Client: The target is the bacterial enamine deaminase RidA: MAKRKVIDPGWQWDDKIPLAQAVKVGEVLYISGQIALDPSGALVGADDMKAQSQRVFGNIEAILRMAGGTLENVVKITAYLTDMSRYGEYNEVRGKFLKDHRPASTTVQVLALAFPGLLVEVEAVAHL
The starting nanobody is: EVQLVESGGGLVQAGGSLRLSCVASGIDISDDSLAWYRQPPGNERDWVATIFIIIKAYADSVKGRFTVSRDNAKNTLYLQMNSLEPEDTATYYCWDHGRRIWGQGTLVTVSS

The two are predicted to dock like this:
Amino acid sequence: MAKRKVIDPGWQWDDKIPLAQAVKVGEVLYISGQIALDPSGALVGADDMKAQSQRVFGNIEAILRMAGGTLENVVKITAYLTDMSRYGEYNEVRGKFLKDHRPASTTVQVLALAFPGLLVEVEAVAHL
Amino acid sequence: EVQLVESGGGLVQAGGSLRLSCVASGIDISDDSLAWYRQPPGNERDWVATIFIIIKAYADSVKGRFTVSRDNAKNTLYLQMNSLEPEDTATYYCWDHGRRIWGQGTLVTVSS
Repeated sequence: MAKRKVIDPGWQWDDKIPLAQAVKVGEVLYISGQIALDPSGALVGADDMKAQSQRVFGNIEAILRMAGGTLENVVKITAYLTDMSRYGEYNEVRGKFLKDHRPASTTVQVLALAFPGLLVEVEAVAHL
Repeated sequence: EVQLVESGGGLVQAGGSLRLSCVASGIDISDDSLAWYRQPPGNERDWVATIFIIIKAYADSVKGRFTVSRDNAKNTLYLQMNSLEPEDTATYYCWDHGRRIWGQGTLVTVSS
């Protein structure tokens, strides 16, 4: 059984939520769905899919850096959008972060995310 | 029996302030994702502000002027509205996001 290690970026807003931002098991990093909150818990980019997507991938990148990796280590992403008509905006930002890297991907529309104001959430699995 | 009831609306001059309340009965809203929406006359219902745990989020049109808060002991959600403008005129609704329950609304009219 591979050892479990919690990756804690030290963000202020999640202290009372019963989850870890990421969990490492062996060489695999499971990254919790990231939403468009900065470390203080402020929503970035109200009604702005590009700004929210940029914050989300920035959060994933910060978690990866803490675990000793980069976006190149990501093997799977799953994106949840509240409005698929905004997919092009999300995809533009995804492309800028991933560059030439091509992880396996799922993108779906959902009825709602954790609270109103959120447009996108992205979870990821990385092999370090 | 489950209800969200808004109050505190009324007529106010531009530049003024109002505090809206939303009292829940039949449910405990302490851990819920809660929001305020508003419906201007003849328009769709627009998101205004959210509170969830310590997270507070605002639409750009109200940021810096409106503050959402809650008092769990009173099972009440609040919206403090400062520096009101005529375009803030609307019926304001509280919303419990997880339970998908609307309040009945309270009318705010901002006159110039």
Where do they meet?

Consultant: On a largely hydrophobic patch of target loops, including Trp13, Ile17, Leu37, Leu43 and the stretch from Leu113 to Gly117. All three binder CDRs and framework residue Trp47 take part. Numbering is sequential along each chain and follows no antibody scheme. All structures and effects here are computed, not measured by experiment. Each variant is compared with the reference, the best design so far.

Client: What do p.Ile53Leu and p.Ile54Val do together in CDR2?

Consultant: The pair is predicted to be neutral, so the reference stays. Binder residue 53 still rests against the target's Ile17, and residue 54 against its Trp13. Both side chains remain aliphatic, which probably suits these nonpolar partners.

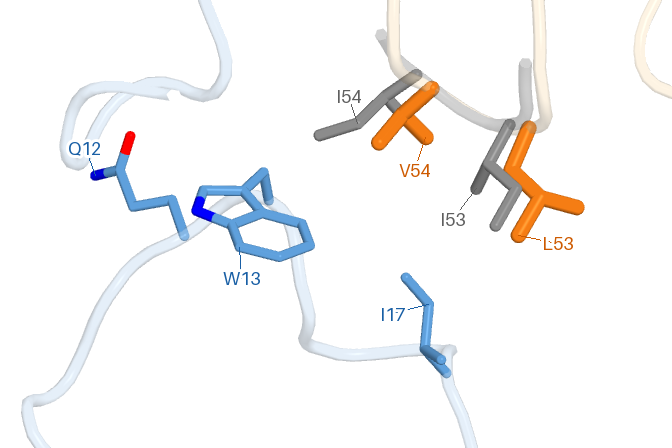
p.Ile53Leu and p.Ile54Val near target Gln12, Trp13 and Ile17, with old side chains gray, new ones orange and target residues blue. Here and below, any dashes link polar atoms that lie close in one sampled model; the text counts only contacts that most of the models share.

Client: And p.Lys56Arg, in the same loop?

Consultant: Predicted binding is essentially unchanged, and Lys56 stays. The lysine has no consistent target contact, and arginine only grazes the target's Gly41. Exchanging positive side chains at the margin seems to matter little.

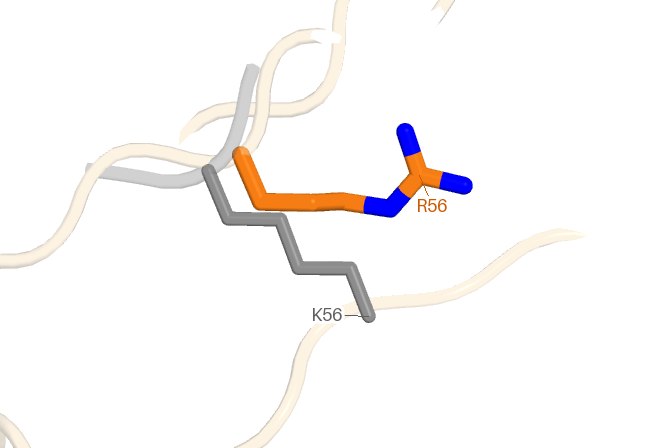
p.Lys56Arg, with no target residue near enough to draw.

Client: What about p.Ile54Trp?

Consultant: Predicted affinity falls. The binder's isoleucine lies against the target's Trp13, whereas the variant cannot be placed reliably. Since valine is tolerated in the earlier pair, the indole may simply be too bulky.

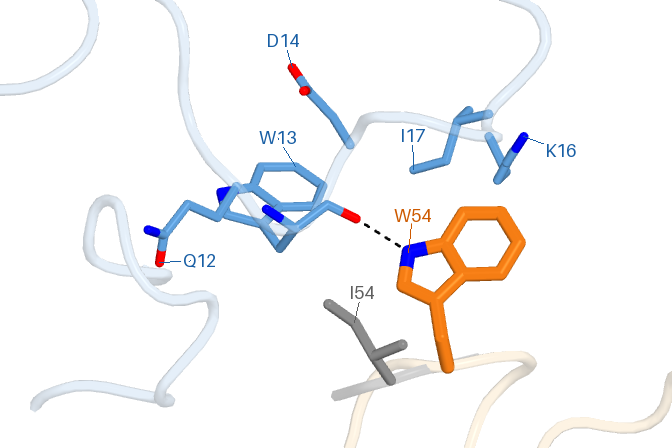
p.Ile54Trp beside target Gln12, Trp13, Asp14, Lys16 and Ile17.

Client: How does p.His97Leu fare in CDR3?

Consultant: It is predicted to destabilize the complex greatly. The binder's histidine hydrogen-bonds to the backbone of target Leu113 and sits against Phe115 and Pro116. Leucine's side chain cannot make that bond, a plausible cause, though the variant yields no trustworthy pose to inspect.

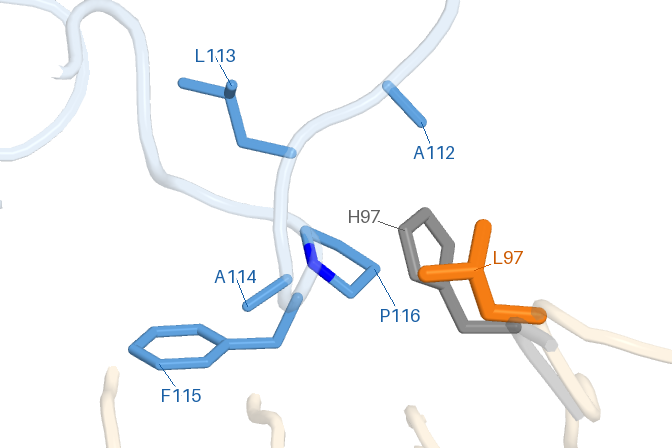
p.His97Leu with the target stretch from Ala112 to Pro116.

Client: What happens with p.Thr50Trp in CDR2?

Consultant: The modelled interaction gets much weaker. Binder Thr50 touches the target's Phe115 and hydrogen-bonds to the backbone of its Pro116. Tryptophan's placement is uncertain, but I suspect it cannot fit where a small polar residue approaches the backbone so closely.

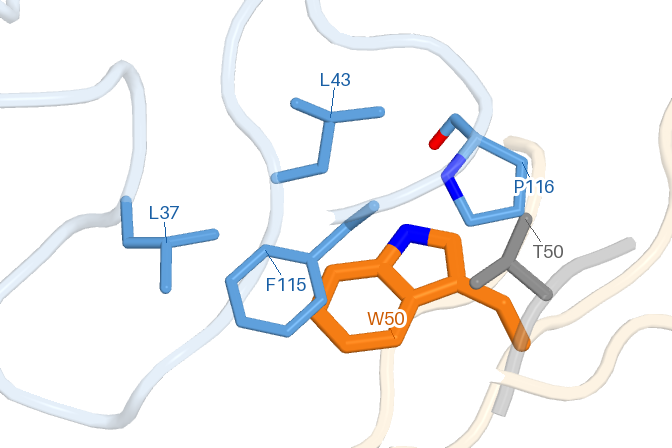
p.Thr50Trp among target Leu37, Leu43, Phe115 and Pro116.

Client: Suppose p.Ala35Met in CDR1 is combined with p.His97Met?

Consultant: Predicted binding is sharply reduced, with no dependable model of the complex. Binder Ala35 and His97 both meet the target's Pro116 in the reference. Methionine could crowd it from position 35, and lacks histidine's hydrogen-bonding ring at 97. Either replacement could be responsible.

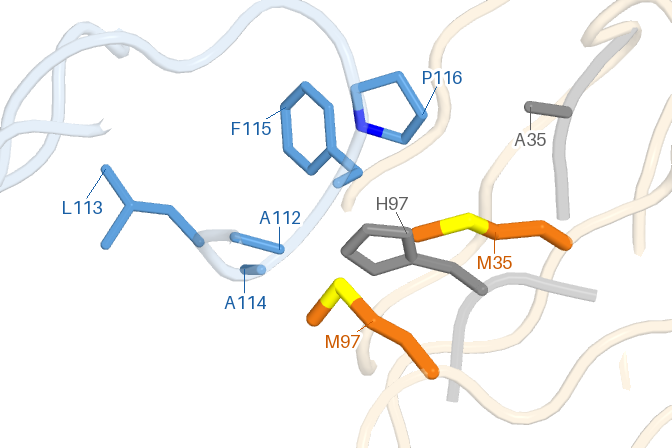
p.Ala35Met and p.His97Met near target Ala112 through Pro116.

Client: And p.Ala35Phe with p.Thr50Arg?

Consultant: That pair is predicted to be strongly deleterious. Two small binder residues beside the target's Pro116 become large, and one gains a charge near the nonpolar Phe115. Crowding is a reasonable guess, but the pose is unresolved and the two effects cannot be separated.

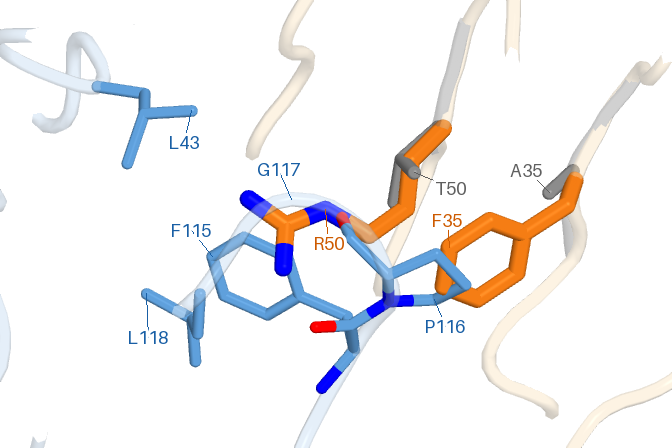
p.Ala35Phe and p.Thr50Arg laid onto the reference pose, with target Leu43 and Phe115 through Leu118.

Client: What about p.Ser33Tyr in CDR1 plus p.Phe52Leu in CDR2?

Consultant: Predicted affinity falls steeply, and no convincing arrangement emerges. In the reference, binder Ser33 hydrogen-bonds to the backbone of target Ala114, while binder Phe52 leans on target Phe115. Tyrosine may be too large, or leucine a poor substitute for an aromatic partner, or both.

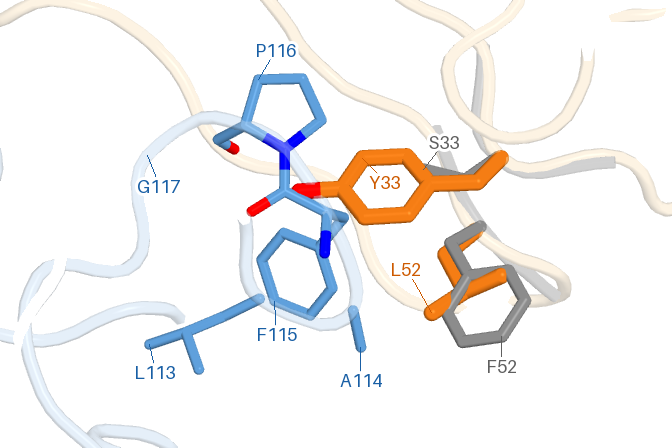
p.Ser33Tyr and p.Phe52Leu overlaid on the reference pose, beside target Leu113 through Gly117.

Client: How does p.Ala57Pro do in CDR2?

Consultant: It is predicted to destabilize the complex. Binder Ala57 nestles against the target's Leu43, and proline's contacts cannot be established. Proline removes a backbone NH and restricts the chain's shape, which may disturb this part of the binder.

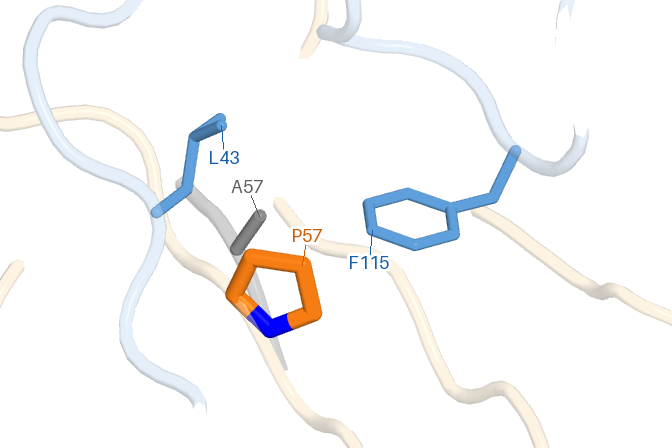
p.Ala57Pro near target Leu43 and Phe115.

Client: And p.Gly98Asn in CDR3?

Consultant: The modelled interaction gets stronger, and this variant becomes the reference. Neither glycine nor asparagine contacts the target consistently, so direct contacts do not explain it. Elsewhere, binder Ser33 now reaches target Phe115, and binder Trp47 reaches target Leu43. Replacing a flexible glycine may steady the loop and adjust how the nanobody sits.

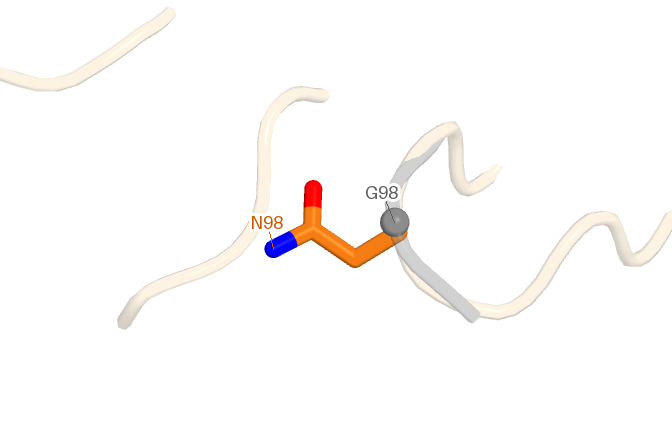
p.Gly98Asn, with no target residue within drawing distance.

Client: What do p.Lys56Thr and p.His97Trp do to this reference?

Consultant: Predicted binding is greatly reduced, and the pose becomes doubtful. Binder Lys56 only brushes the target's Gly41, whereas His97 bonds to its Leu113 backbone and fits against Phe115 and Pro116. That makes the oversized tryptophan my main suspect, although neither replacement is tested alone.

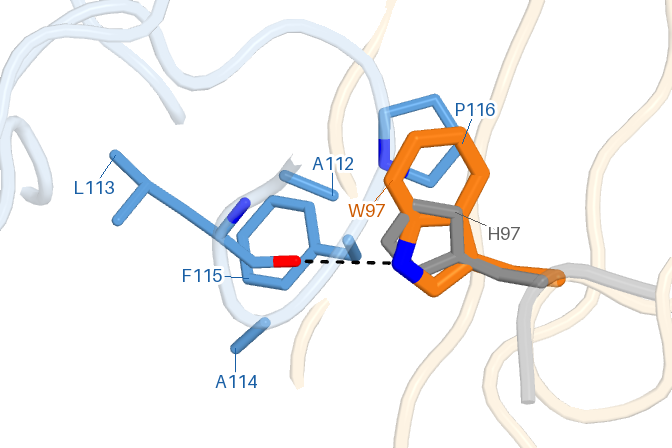
p.His97Trp, one of this variant's replacements, beside target Ala112 through Pro116.

Client: How about p.Ile55Pro with p.Tyr58Phe, both in CDR2?

Consultant: Together they are predicted to destabilize the complex severely. In the current reference, binder Ile55 fits among the target's Trp13, Leu37 and Phe115, while binder Tyr58 just skims target Ala46. Proline could spoil that hydrophobic fit and bend the loop, but without a credible pose or separate variants, the loss of tyrosine's hydroxyl cannot be excluded.

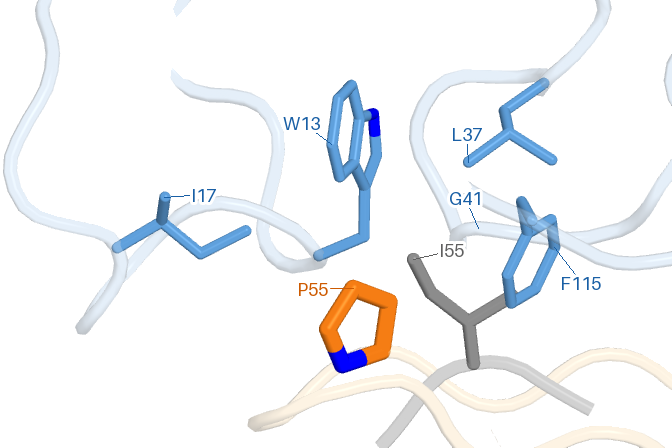
p.Ile55Pro, one replacement of the pair, among target Trp13, Ile17, Leu37, Gly41 and Phe115.

Client: And p.Ile55Arg by itself?

Consultant: It is predicted to be highly deleterious. The model cannot settle on a placement, but arginine would bring a long, charged side chain among the target's Trp13, Leu37 and Phe115. These probably offer little to compensate for burying a charge.

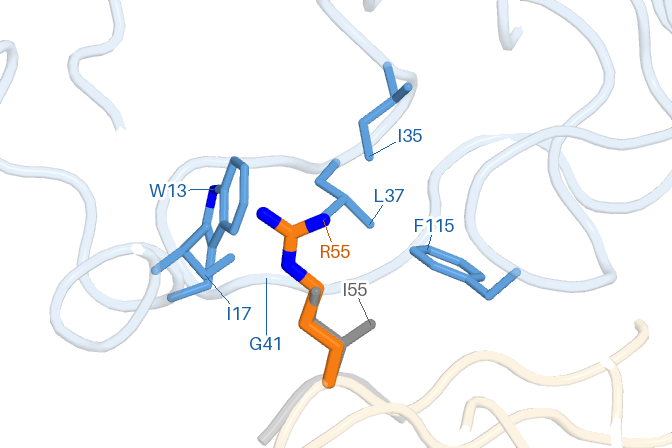
p.Ile55Arg superimposed on the reference pose, with target Trp13, Ile17, Ile35, Leu37, Gly41 and Phe115.

Client: What about p.Ser33Ala together with p.Ile53Leu?

Consultant: Predicted affinity rises, and both replacements join the reference. Binder Ala33 gives up serine's hydrogen bond to the target's Ala114 backbone but keeps the contact with Phe115. Binder Leu53 meets target Ile17, as isoleucine does. A methyl group may suit the phenyl ring better than a hydroxyl, but neither replacement is isolated, so the credit goes to the pair.

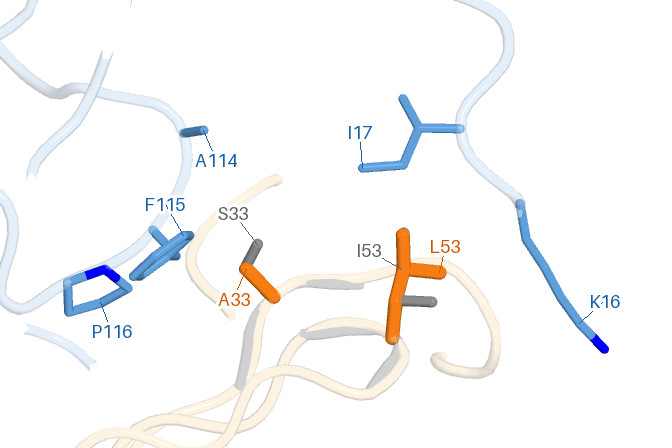
p.Ser33Ala and p.Ile53Leu with target Lys16, Ile17, Ala114, Phe115 and Pro116.

Client: What does p.Ile55Leu do?

Consultant: The modelled interaction gets far weaker. Leucine still touches the target's Trp13, Leu37 and Phe115, and even adds Gly41, so the contacts do not account for the drop. Taken with the proline and arginine variants, this suggests that isoleucine's particular beta-branched shape matters, beyond its hydrophobicity.

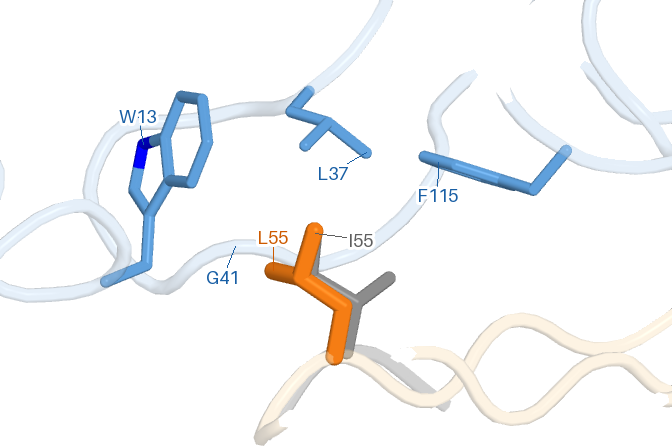
p.Ile55Leu among target Trp13, Leu37, Gly41 and Phe115.

Client: And p.Thr50Gly?

Consultant: Predicted binding is much reduced. Binder Thr50 lies against the target's Phe115 and Pro116 and hydrogen-bonds to the Pro116 backbone, while glycine retains only a faint touch on Phe115. Binder Ala33 also trades its Phe115 contact for Pro116. Removing the side chain probably leaves both a gap and an unpartnered backbone group.

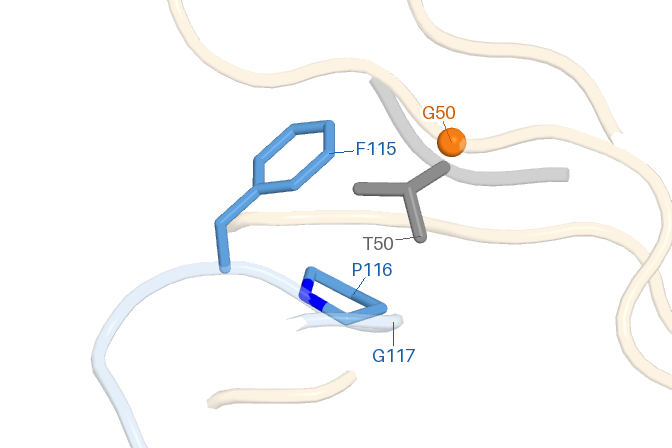
p.Thr50Gly next to target Phe115, Pro116 and Gly117.

Client: How does p.His97Lys fare?

Consultant: Predicted affinity falls a long way, and the variant's pose is unreliable. Lysine can donate hydrogen bonds, but it is flexible and charged. I infer that histidine's compact ring matters because it can both reach the target's Leu113 backbone and lie against Phe115 and Pro116. That also fits the leucine, methionine and tryptophan variants.

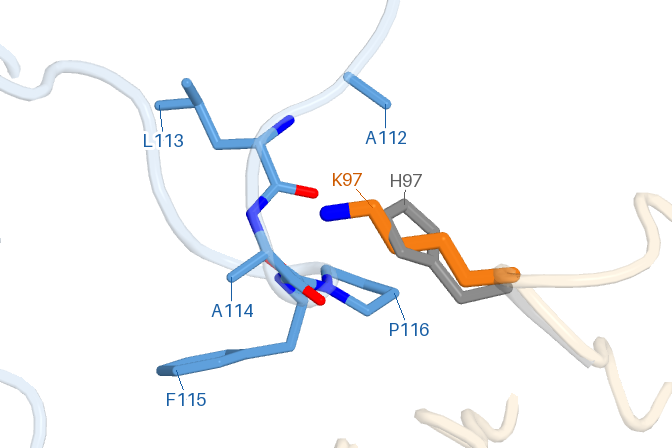
p.His97Lys placed on the reference pose, alongside target Ala112 through Pro116.

Client: What about p.Thr50Ser?

Consultant: It is predicted to be beneficial and becomes the reference. Serine keeps threonine's contacts with the target's Phe115 and Pro116, including the backbone hydrogen bond, and binder Trp47 now also bonds to the Pro116 backbone. Dropping the methyl while retaining the hydroxyl may allow a closer fit. A need for a small hydroxyl side chain would also explain the glycine, tryptophan and arginine variants.

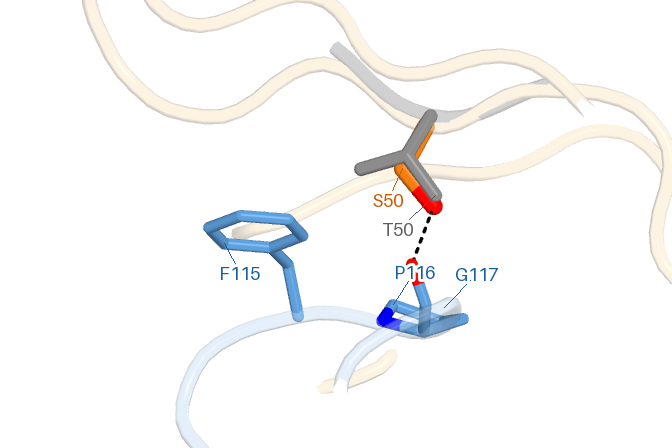
p.Thr50Ser beside target Phe115, Pro116 and Gly117.

Client: Which design comes out best overall?

Consultant: That one, carrying p.Ser33Ala, p.Thr50Ser, p.Ile53Leu and p.Gly98Asn. Its predicted binding is greatly improved over the start, and its interface is modelled with confidence.
Its sequence is: EVQLVESGGGLVQAGGSLRLSCVASGIDISDDALAWYRQPPGNERDWVASIFLIIKAYADSVKGRFTVSRDNAKNTLYLQMNSLEPEDTATYYCWDHNRRIWGQGTLVTVSS

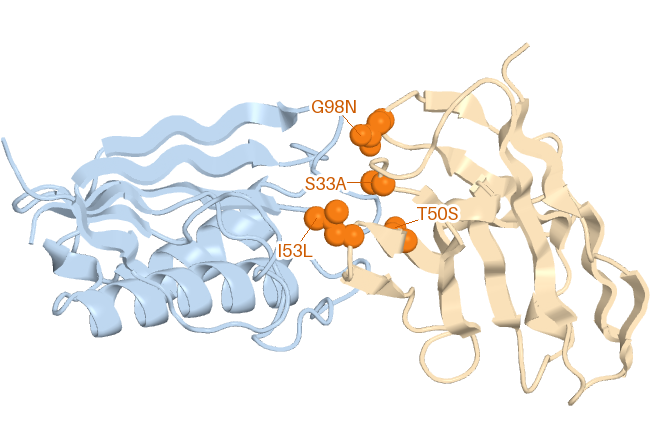
The whole final complex, with the target pale blue, the binder pale orange and side chains that differ from the start as orange spheres.

Client: So what does this target want from a binder?

Consultant: The predictions favor a close fit around the target's Phe115 and Pro116, with hydrogen bonds to the nearby backbone. Binder Ala33 and Phe52 meet Phe115, while Ala35, Tyr37 and Trp47 meet Pro116. Position 50 prefers a small hydroxyl side chain, serine above threonine, and position 97 prefers histidine, bonded to the target's Leu113.

Around that center, they favor isoleucine specifically at binder position 55, modest aliphatic residues at 53 and 54 against target Ile17 and Trp13, and alanine at 57 against target Leu43. Binder Arg100 adds a contact with target Leu111, though it is never varied. Asparagine is favored over glycine at 98, apparently indirectly, and position 56 accepts lysine or arginine.

They argue against tryptophan at binder positions 50 and 54, glycine at 50, proline at 57, and replacing Ile55 or His97. Large residues at 33 and 35 also look risky, though that evidence comes only from paired replacements.